Mutating a minibinder against a DUF5063 domain-containing protein from Actinomycetota

Target: MSELPGDEVSVTAPPTPVDSTAHELSDEMALIVQDFVRSVETVAAGGLGDTAISLLLMQTAQLAAHGARLGAVTDIVPEGRYEPDNGQEPEVDGLRLSLIEVFAHADNYHTVDDPYFPMPEIVESSLSDDLSSIVTDLLHGLGHYAAGRPIEALWWWQYAYLSSWGEDVLNAQVALRSMISHLRLDLETQTT

Starting binder: RRRRRTWRQRLILARFFLLYLRLRHGLDPDFFDDDDFFDDDDWDDEEIELIRETKRAFRRRYR

In silico complex, binder last:
């Protein structure tokens, strides 16, 4: 009895193509996460001068694009009972405080709360808080990935995109894009 | 200012979504019958209320 042709002819493709796609996506996402976290840490360390905003704009754009792939993909479902708590809450308070110093007066900006609320409001947000919160979510997933749990990492990044860092990265990107416009269009050469 | 949930609150909600997702895909049908990780004495009053509210919303969807 060779292969089971009835099973392969009449049913869906073997699960390997779906598993391979999810593993490939997890590996790609891990690289994007590592690159983003490294970039934020580099900005927080200071010394980039004028390029810090440009680097963050490019990095938030890349992260947001991969977040959208996660948001558009079919549900990622870990097999077996998986515990999202890996015992490690990433510590980002030092990162946040350093970013406050880097952004200075530009740290605070205005955005709209959930646009599907019946009466949405303008709220104040902070780039340092947004970026450090994103880093927290990304590092938590990277913890699962580094522990040999790539599908669980991918699930966490998808869930956290939908519930948290997806909004943060888009709000931050709007603020960064606005800063770049002010800088490149010379909108602040006039003293108001 | 935007208000953020605490890390523990986020983990509570993550666990509910994971179990909901598995139920939706037919992989853990006894989530609410056998899951005792919600019986931990460590939860404070806000966390207990979040757990209760989330369970109630989940049951309304499936009744």
């Amino acid at each position: 009895m060779s292969e089971l042709p009835g099973d392969e002819v009449s049913v869906t493709a073997p699960p390997t193509p779906v598993d391979s796609t999810a593993h490939e996506l997890s590996d790609e996402m891990a690289l994007i996460v590592q690159d983003f976290v490294r970039s934020v840490e580099t900005v927080a360390a200071g010394g980039l001068g004028d390029t810090a905003i440009s680097l963050l704009l490019m990095q938030t754009a890349q992260l947001a694009a991969h977040g959208a792939r996660l948001g558009a993909v079919t549900d990622i479902v870990p097999e077996g009972r998986y515990e999202p708590d890996n015992g490690q809450e990433p510590e980002v308070d030092g990162l946040r405080l350093s970013l406050i110093e880097v952004f200075a007066h530009a740290d605070n900006y205005h955005t709209v709360d959930d646009p599907y609320f019946p009466m949405p409001e303008i709220v104040e947000s902070s780039l340092s808080d947004d970026l450090s919160s994103i880093v927290t979510d990304l590092l938590h997933g990277l913890g699962h990935y580094a522990a040999g749990r790539p599908i669980e990492a991918l699930w966490w990044w998808q869930y956290a995109y939908l519930s948290s860092w997806g909004e943060d990265v888009l709000n931050a990107q709007v603020a960064l894009r606005s800063m770049i416009s002010h800088l490149r269009l010379d909108l602040e050469t006039q003293t108001t | 200012r935007r208000r953020r949930r605490t890390w523990r609150q986020r983990l509570i909600l993550a666990r509910f979504f994971l179990l909901y997702l598995r139920l939706r895909h037919g992989l853990d049908p006894d989530f609410f019958d056998d899951d005792d990780f919600f019986d931990d004495d460590d939860w404070d009053d806000e966390e207990i209320e979040l757990i209760r509210e989330t369970k109630r919303a989940f049951r309304r969807r499936y009744r």

All structures and binding outcomes here are computed predictions, and none has been measured.

1. p.Leu18Arg + p.Leu21Gln. In the binder's first helix, Leu18 packs against target Pro78, Tyr82, Pro84 and Trp155, and Leu21 against Asp75 and Trp155. The variant is predicted to bind better and becomes the best design so far. Arg18 forms a salt bridge with target Glu152 and hydrogen bonds to the Gly80 and Tyr82 backbone, while Gln21 bonds to Trp155 and the Ile76 backbone. Both probably satisfy polar groups that leucine cannot, though their contributions can't be separated.

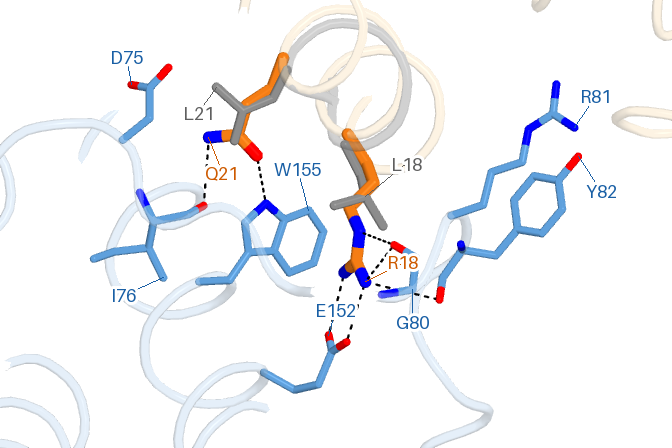
p.Leu18Arg + p.Leu21Gln with old side chains gray, new ones orange and target residues blue, including Gly80, Glu152 and Trp155. In every panel, a dashed line is a polar contact in that particular model; some don't hold up in repeat predictions, and the text doesn't count them.

2. p.Arg2Leu. Arg2, in the binder's N-terminal loop, pairs with target Asp130, Glu167 and Asp168 and bonds backbone to backbone with Glu124. Introducing leucine leaves predicted affinity about the same, so it isn't kept. Leu2 makes no lasting contact. Salt bridges on a flexible end may be worth less than they look.

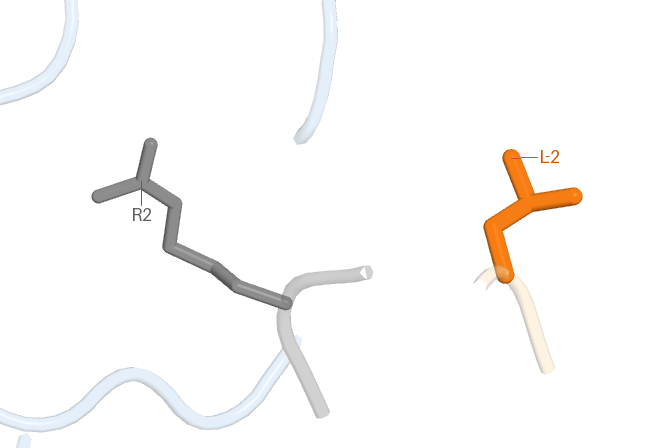
p.Arg2Leu with the old binder laid onto the new pose, and no target residue near enough to draw.

3. p.Phe17Tyr + p.Asp34Ile. The binder's helical Phe17 rests on target Tyr159, and its loop residue Asp34 bonds to Arg81 and Tyr82. Modelled binding holds steady, and neither mutation is adopted. Tyr17 also reaches target Trp155, while Ile34 lets go of the target. Either both changes are minor or they cancel.

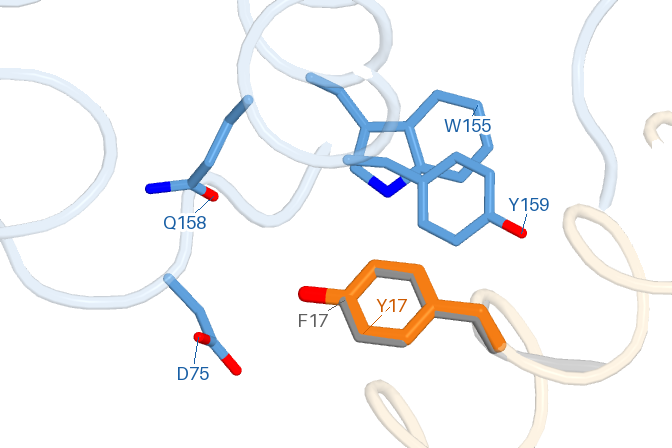
p.Phe17Tyr near target Trp155 and Tyr159.

4. p.His25Arg. Binder His25, late in the first helix, hydrogen bonds to target Asp75 and touches Val77. The predicted effect on engagement is negligible, so histidine stays. Arg25 keeps only the Val77 contact, but binder Gln21 picks up a bond to Asp75, which may compensate.

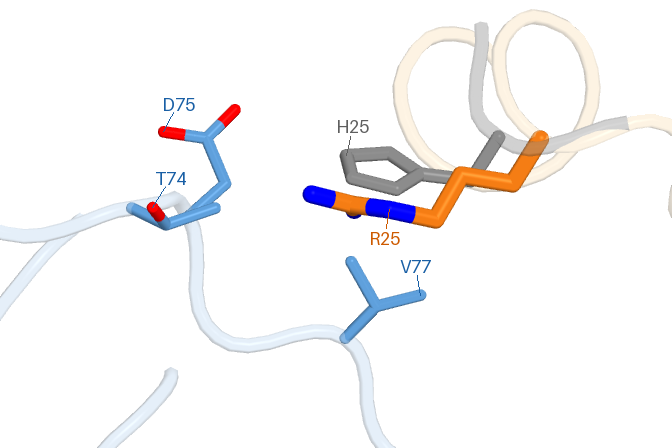
p.His25Arg beside target Asp75 and Val77.

5. p.Arg24Lys + p.Phe31Arg. The binder's helical Arg24 forms a salt bridge with target Asp75, and Phe31 sits in a loop without steady target contact. Predicted affinity stays level, and the pair is set aside. Lys24 preserves the bridge and Arg31 finds no partner, so a similar result makes chemical sense.

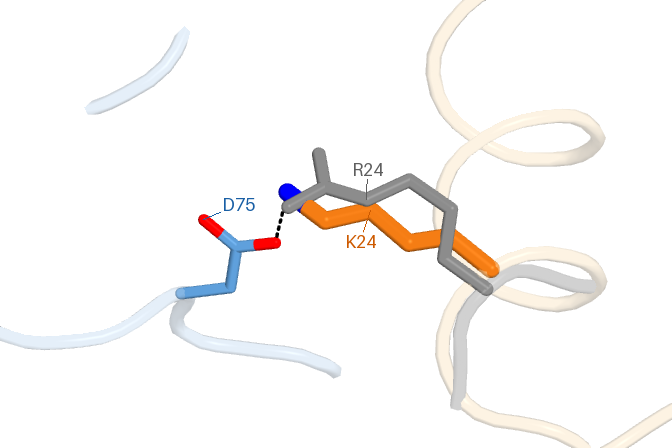
p.Arg24Lys with target Asp75.

6. p.His25Trp + p.Asp34Tyr. Binder His25 contacts target Asp75 and Val77, while binder Asp34 holds Arg81 and Tyr82. This variant behaves as a far weaker binder in the prediction and is dropped. No reliable pose emerges. Both positions have tolerated other replacements, so aromatic bulk may be the problem, but either mutation could be responsible.

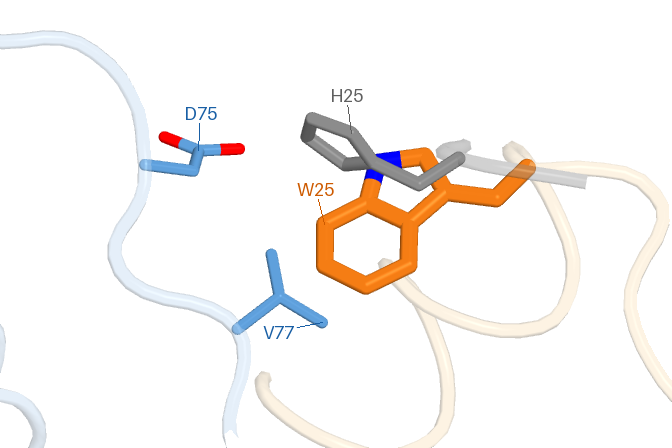
p.His25Trp laid onto the earlier design's pose, with target Asp75 and Val77.

7. p.Asp28Gln. Asp28, in the loop after the binder's first helix, lies against target Arg81. Introducing glutamine leaves expected affinity essentially unchanged, and Asp28 remains. Gln28 only grazes Arg81, which suggests this contact is peripheral.

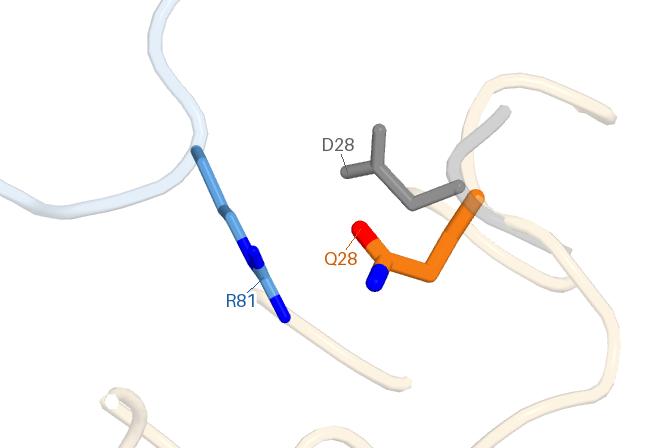
p.Asp28Gln next to target Arg81.

8. p.Arg4Met + p.Phe17Met. Arg4, in the binder's N-terminal loop, bridges to target Asp129, Asp130 and Asp168 and bonds to Ser133. Binder Phe17 packs on target Tyr159. Computed binding deteriorates, so both mutations are discarded. Met17 still reaches Tyr159, but Met4 disengages, and binder Arg2 loses its links to Glu124 and Glu167. Removing charge from this acidic patch is the likelier cause, although Arg4 is never changed alone.

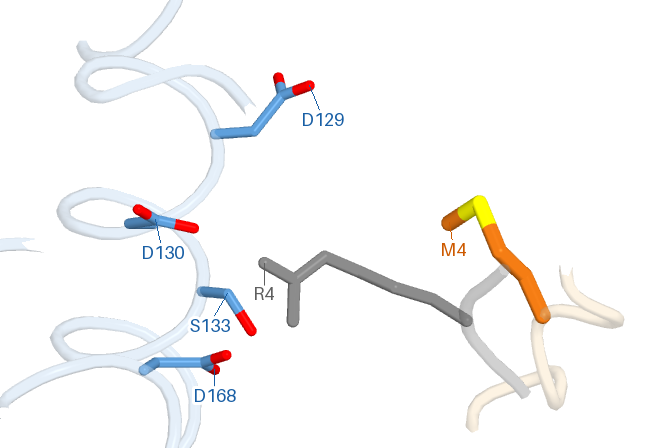
p.Arg4Met with target Asp129, Asp130, Ser133 and Asp168.

9. p.Phe17Ile. This time binder Phe17, the neighbor of target Tyr159, changes by itself. Predicted engagement is comparable to the best design so far, which stands. Ile17 packs on the same tyrosine, so a ring seems unnecessary. That adds to the suspicion on p.Arg4Met in step 8.

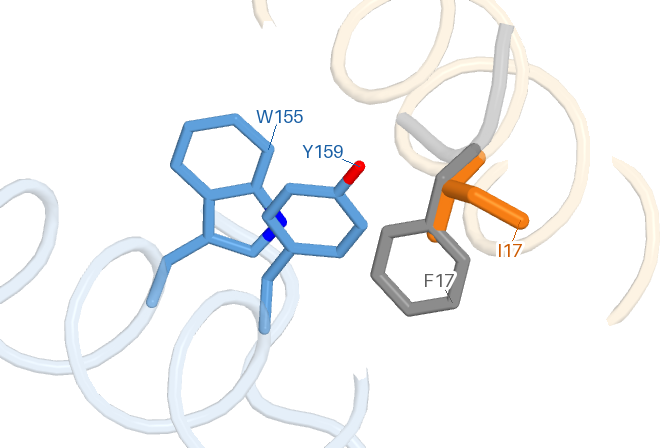
p.Phe17Ile beside target Trp155 and Tyr159.

10. p.Arg1Trp. The binder's first residue only brushes target Val123 and Glu124. Predicted affinity stays about the same, and the mutation isn't retained. Trp1 skims those residues and Ser125, apparently finding nowhere to bury its ring.

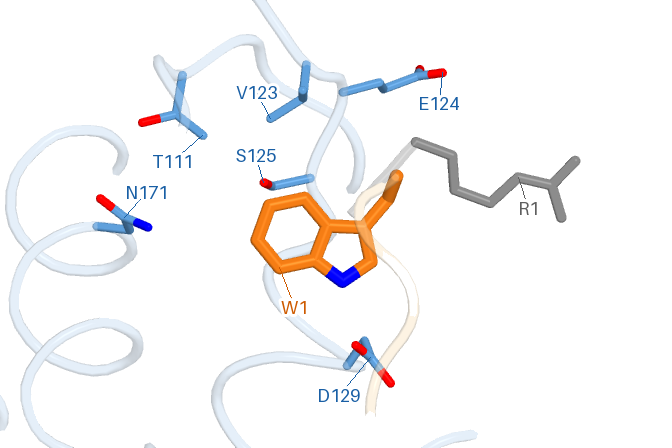
p.Arg1Trp near target Val123, Glu124 and Ser125.

11. p.Leu19Phe + p.Arg24Phe. On the binder's first helix, Leu19 packs against target Arg81 and Tyr82, and Arg24 pairs with Asp75. The variant is modelled as a severely compromised binder and is abandoned. It has no trustworthy pose to inspect. Phe24 cannot form the salt bridge that lysine preserved, and Phe19 might crowd the target loop, but neither explanation is isolated.

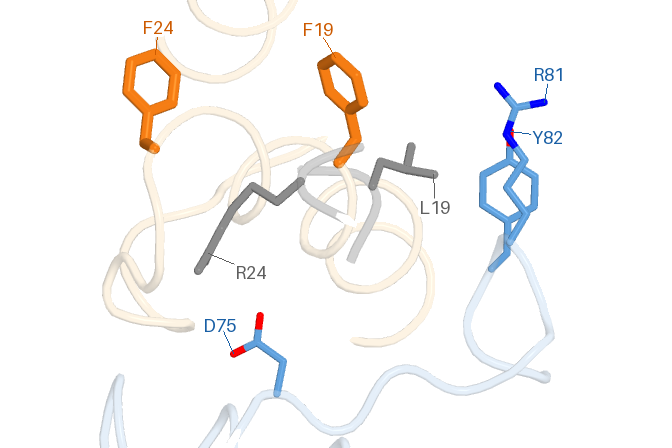
p.Leu19Phe + p.Arg24Phe laid onto the earlier design's pose, with target Asp75, Arg81 and Tyr82.

12. p.Arg10Lys + p.Asp34Asn. The binder's helical Arg10 pairs with target Asp137, and its Asp34 bonds to Arg81 and Tyr82. Introducing both mutations makes no real difference to predicted affinity, and neither is kept. Lys10 maintains the salt bridge and adds a bond to target Ser164, while Asn34 makes only glancing contact. As in step 3, the Asp34 salt bridge looks dispensable.

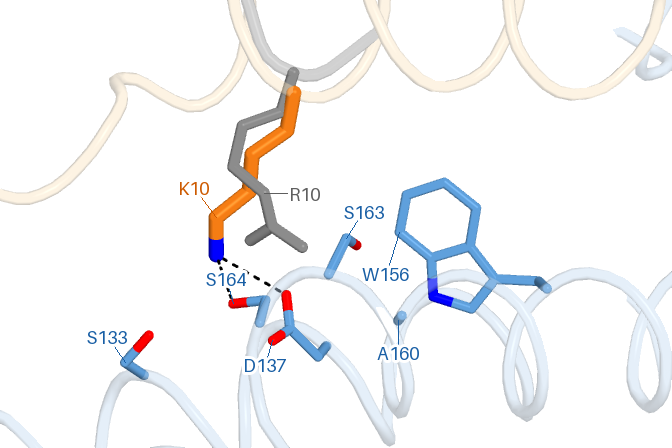
p.Arg10Lys with target Asp137 and Ser164.

13. p.Arg18Lys. Binder Arg18 packs on target Pro78 and Trp155 and bonds to Glu152 and the Gly80 and Tyr82 backbone. Computed binding holds level, so arginine stays. Lys18 reproduces all of these contacts, suggesting that a long chain with a positive tip is enough.

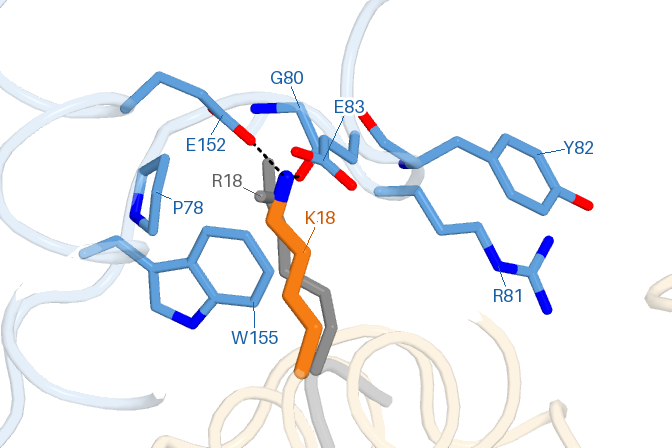
p.Arg18Lys among target Pro78, Gly80, Tyr82, Glu152 and Trp155.

14. p.Arg10Phe. Binder Arg10 supplies the salt bridge to target Asp137. Predicted engagement is reduced, and the mutation is dropped. Phe10 packs on target Trp156, Tyr159, Ala160 and Ser164, yet the bridge is gone. Since lysine was tolerated, charge probably matters more here than added packing.

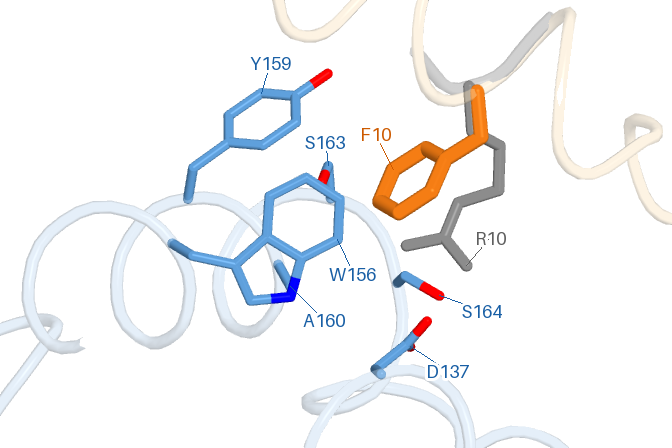
p.Arg10Phe with target Asp137, Trp156, Tyr159 and Ala160.

15. p.Phe37Leu. Phe37, in a binder loop, leans on target Tyr82. Predicted affinity goes up, making this the best design so far. Leu37 touches the same tyrosine, so the contacts don't explain the gain. The smaller side chain may simply fit more easily.

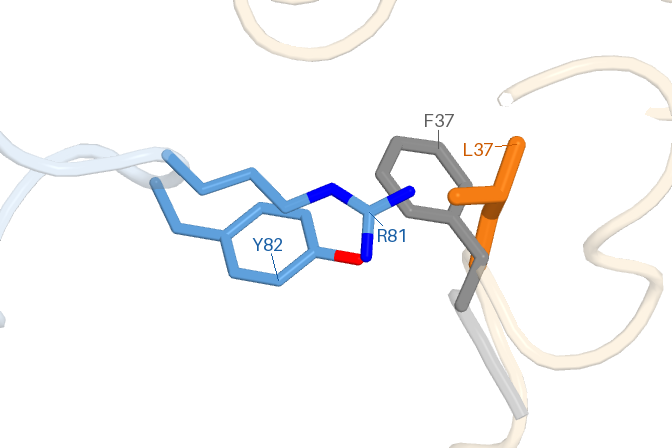
p.Phe37Leu beside target Arg81 and Tyr82.

16. p.Arg22Tyr. From the first helix, binder Arg22 hydrogen bonds to the backbone of target Pro78, Glu79 and Gly80 and packs on Arg81. The variant is predicted to be a weaker binder, so Arg22 stays. Tyr22 touches Val77 and keeps only the Gly80 bond, and binder Gln21 loses its bond to target Ile76. A single hydroxyl probably cannot replace arginine's spread of hydrogen bond donors.

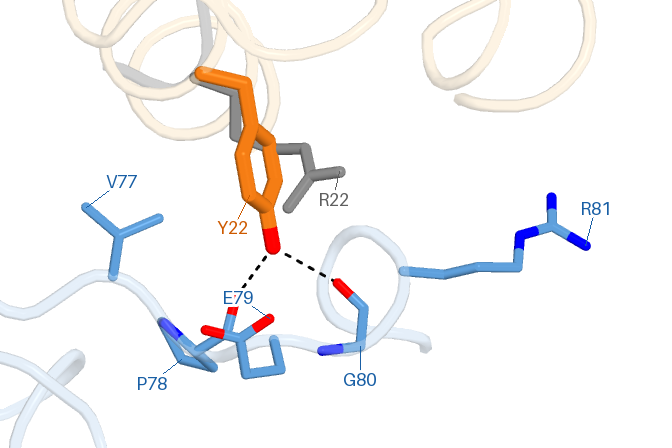
p.Arg22Tyr along target Val77 through Arg81.

The best design overall carries p.Leu18Arg + p.Leu21Gln + p.Phe37Leu. It has a confident modelled interface and is predicted to bind far better than the start.

Final binder: RRRRRTWRQRLILARFFRLYQRLRHGLDPDFFDDDDLFDDDDWDDEEIELIRETKRAFRRRYR

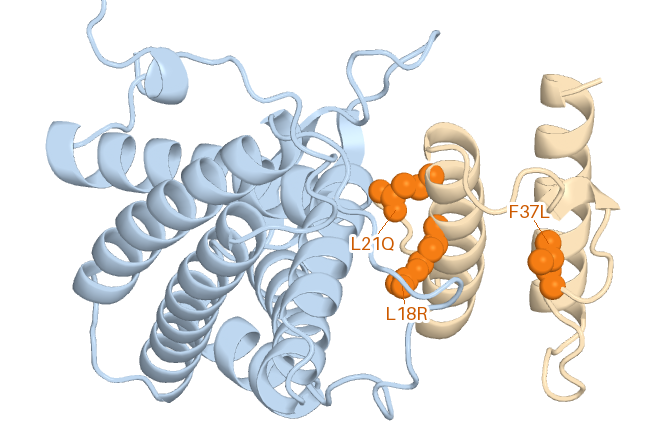
The whole final complex, with the target pale blue, the binder pale orange and side chains that differ from the start as orange spheres.

For this target, the predictions favor a helix that brings positive charge to acidic residues and hydrogen bond donors to the loop from Asp75 to Tyr82. On the binder, that means arginine or lysine at 10, 18 and 24, facing target Asp137, Glu152 and Asp75. It also means glutamine at 21 and arginine at 22 for the loop backbone, and probably arginine at 4 for the patch around target Asp130.

Nonpolar packing completes the modelled interface. Binder Trp7 and Leu11, both untested, rest on target Trp156. Position 17 accepts phenylalanine or isoleucine against target Tyr159, and leucine is preferred to phenylalanine at 37, against Tyr82. Binder positions 1, 2, 28 and 31 appear forgiving.

The predictions disfavor trading charged or hydrogen bonding side chains for aromatic ones at binder positions 10 and 22. They also warn against the aromatic pairs tried at 19 with 24 and at 25 with 34, although the blame within each pair is unresolved.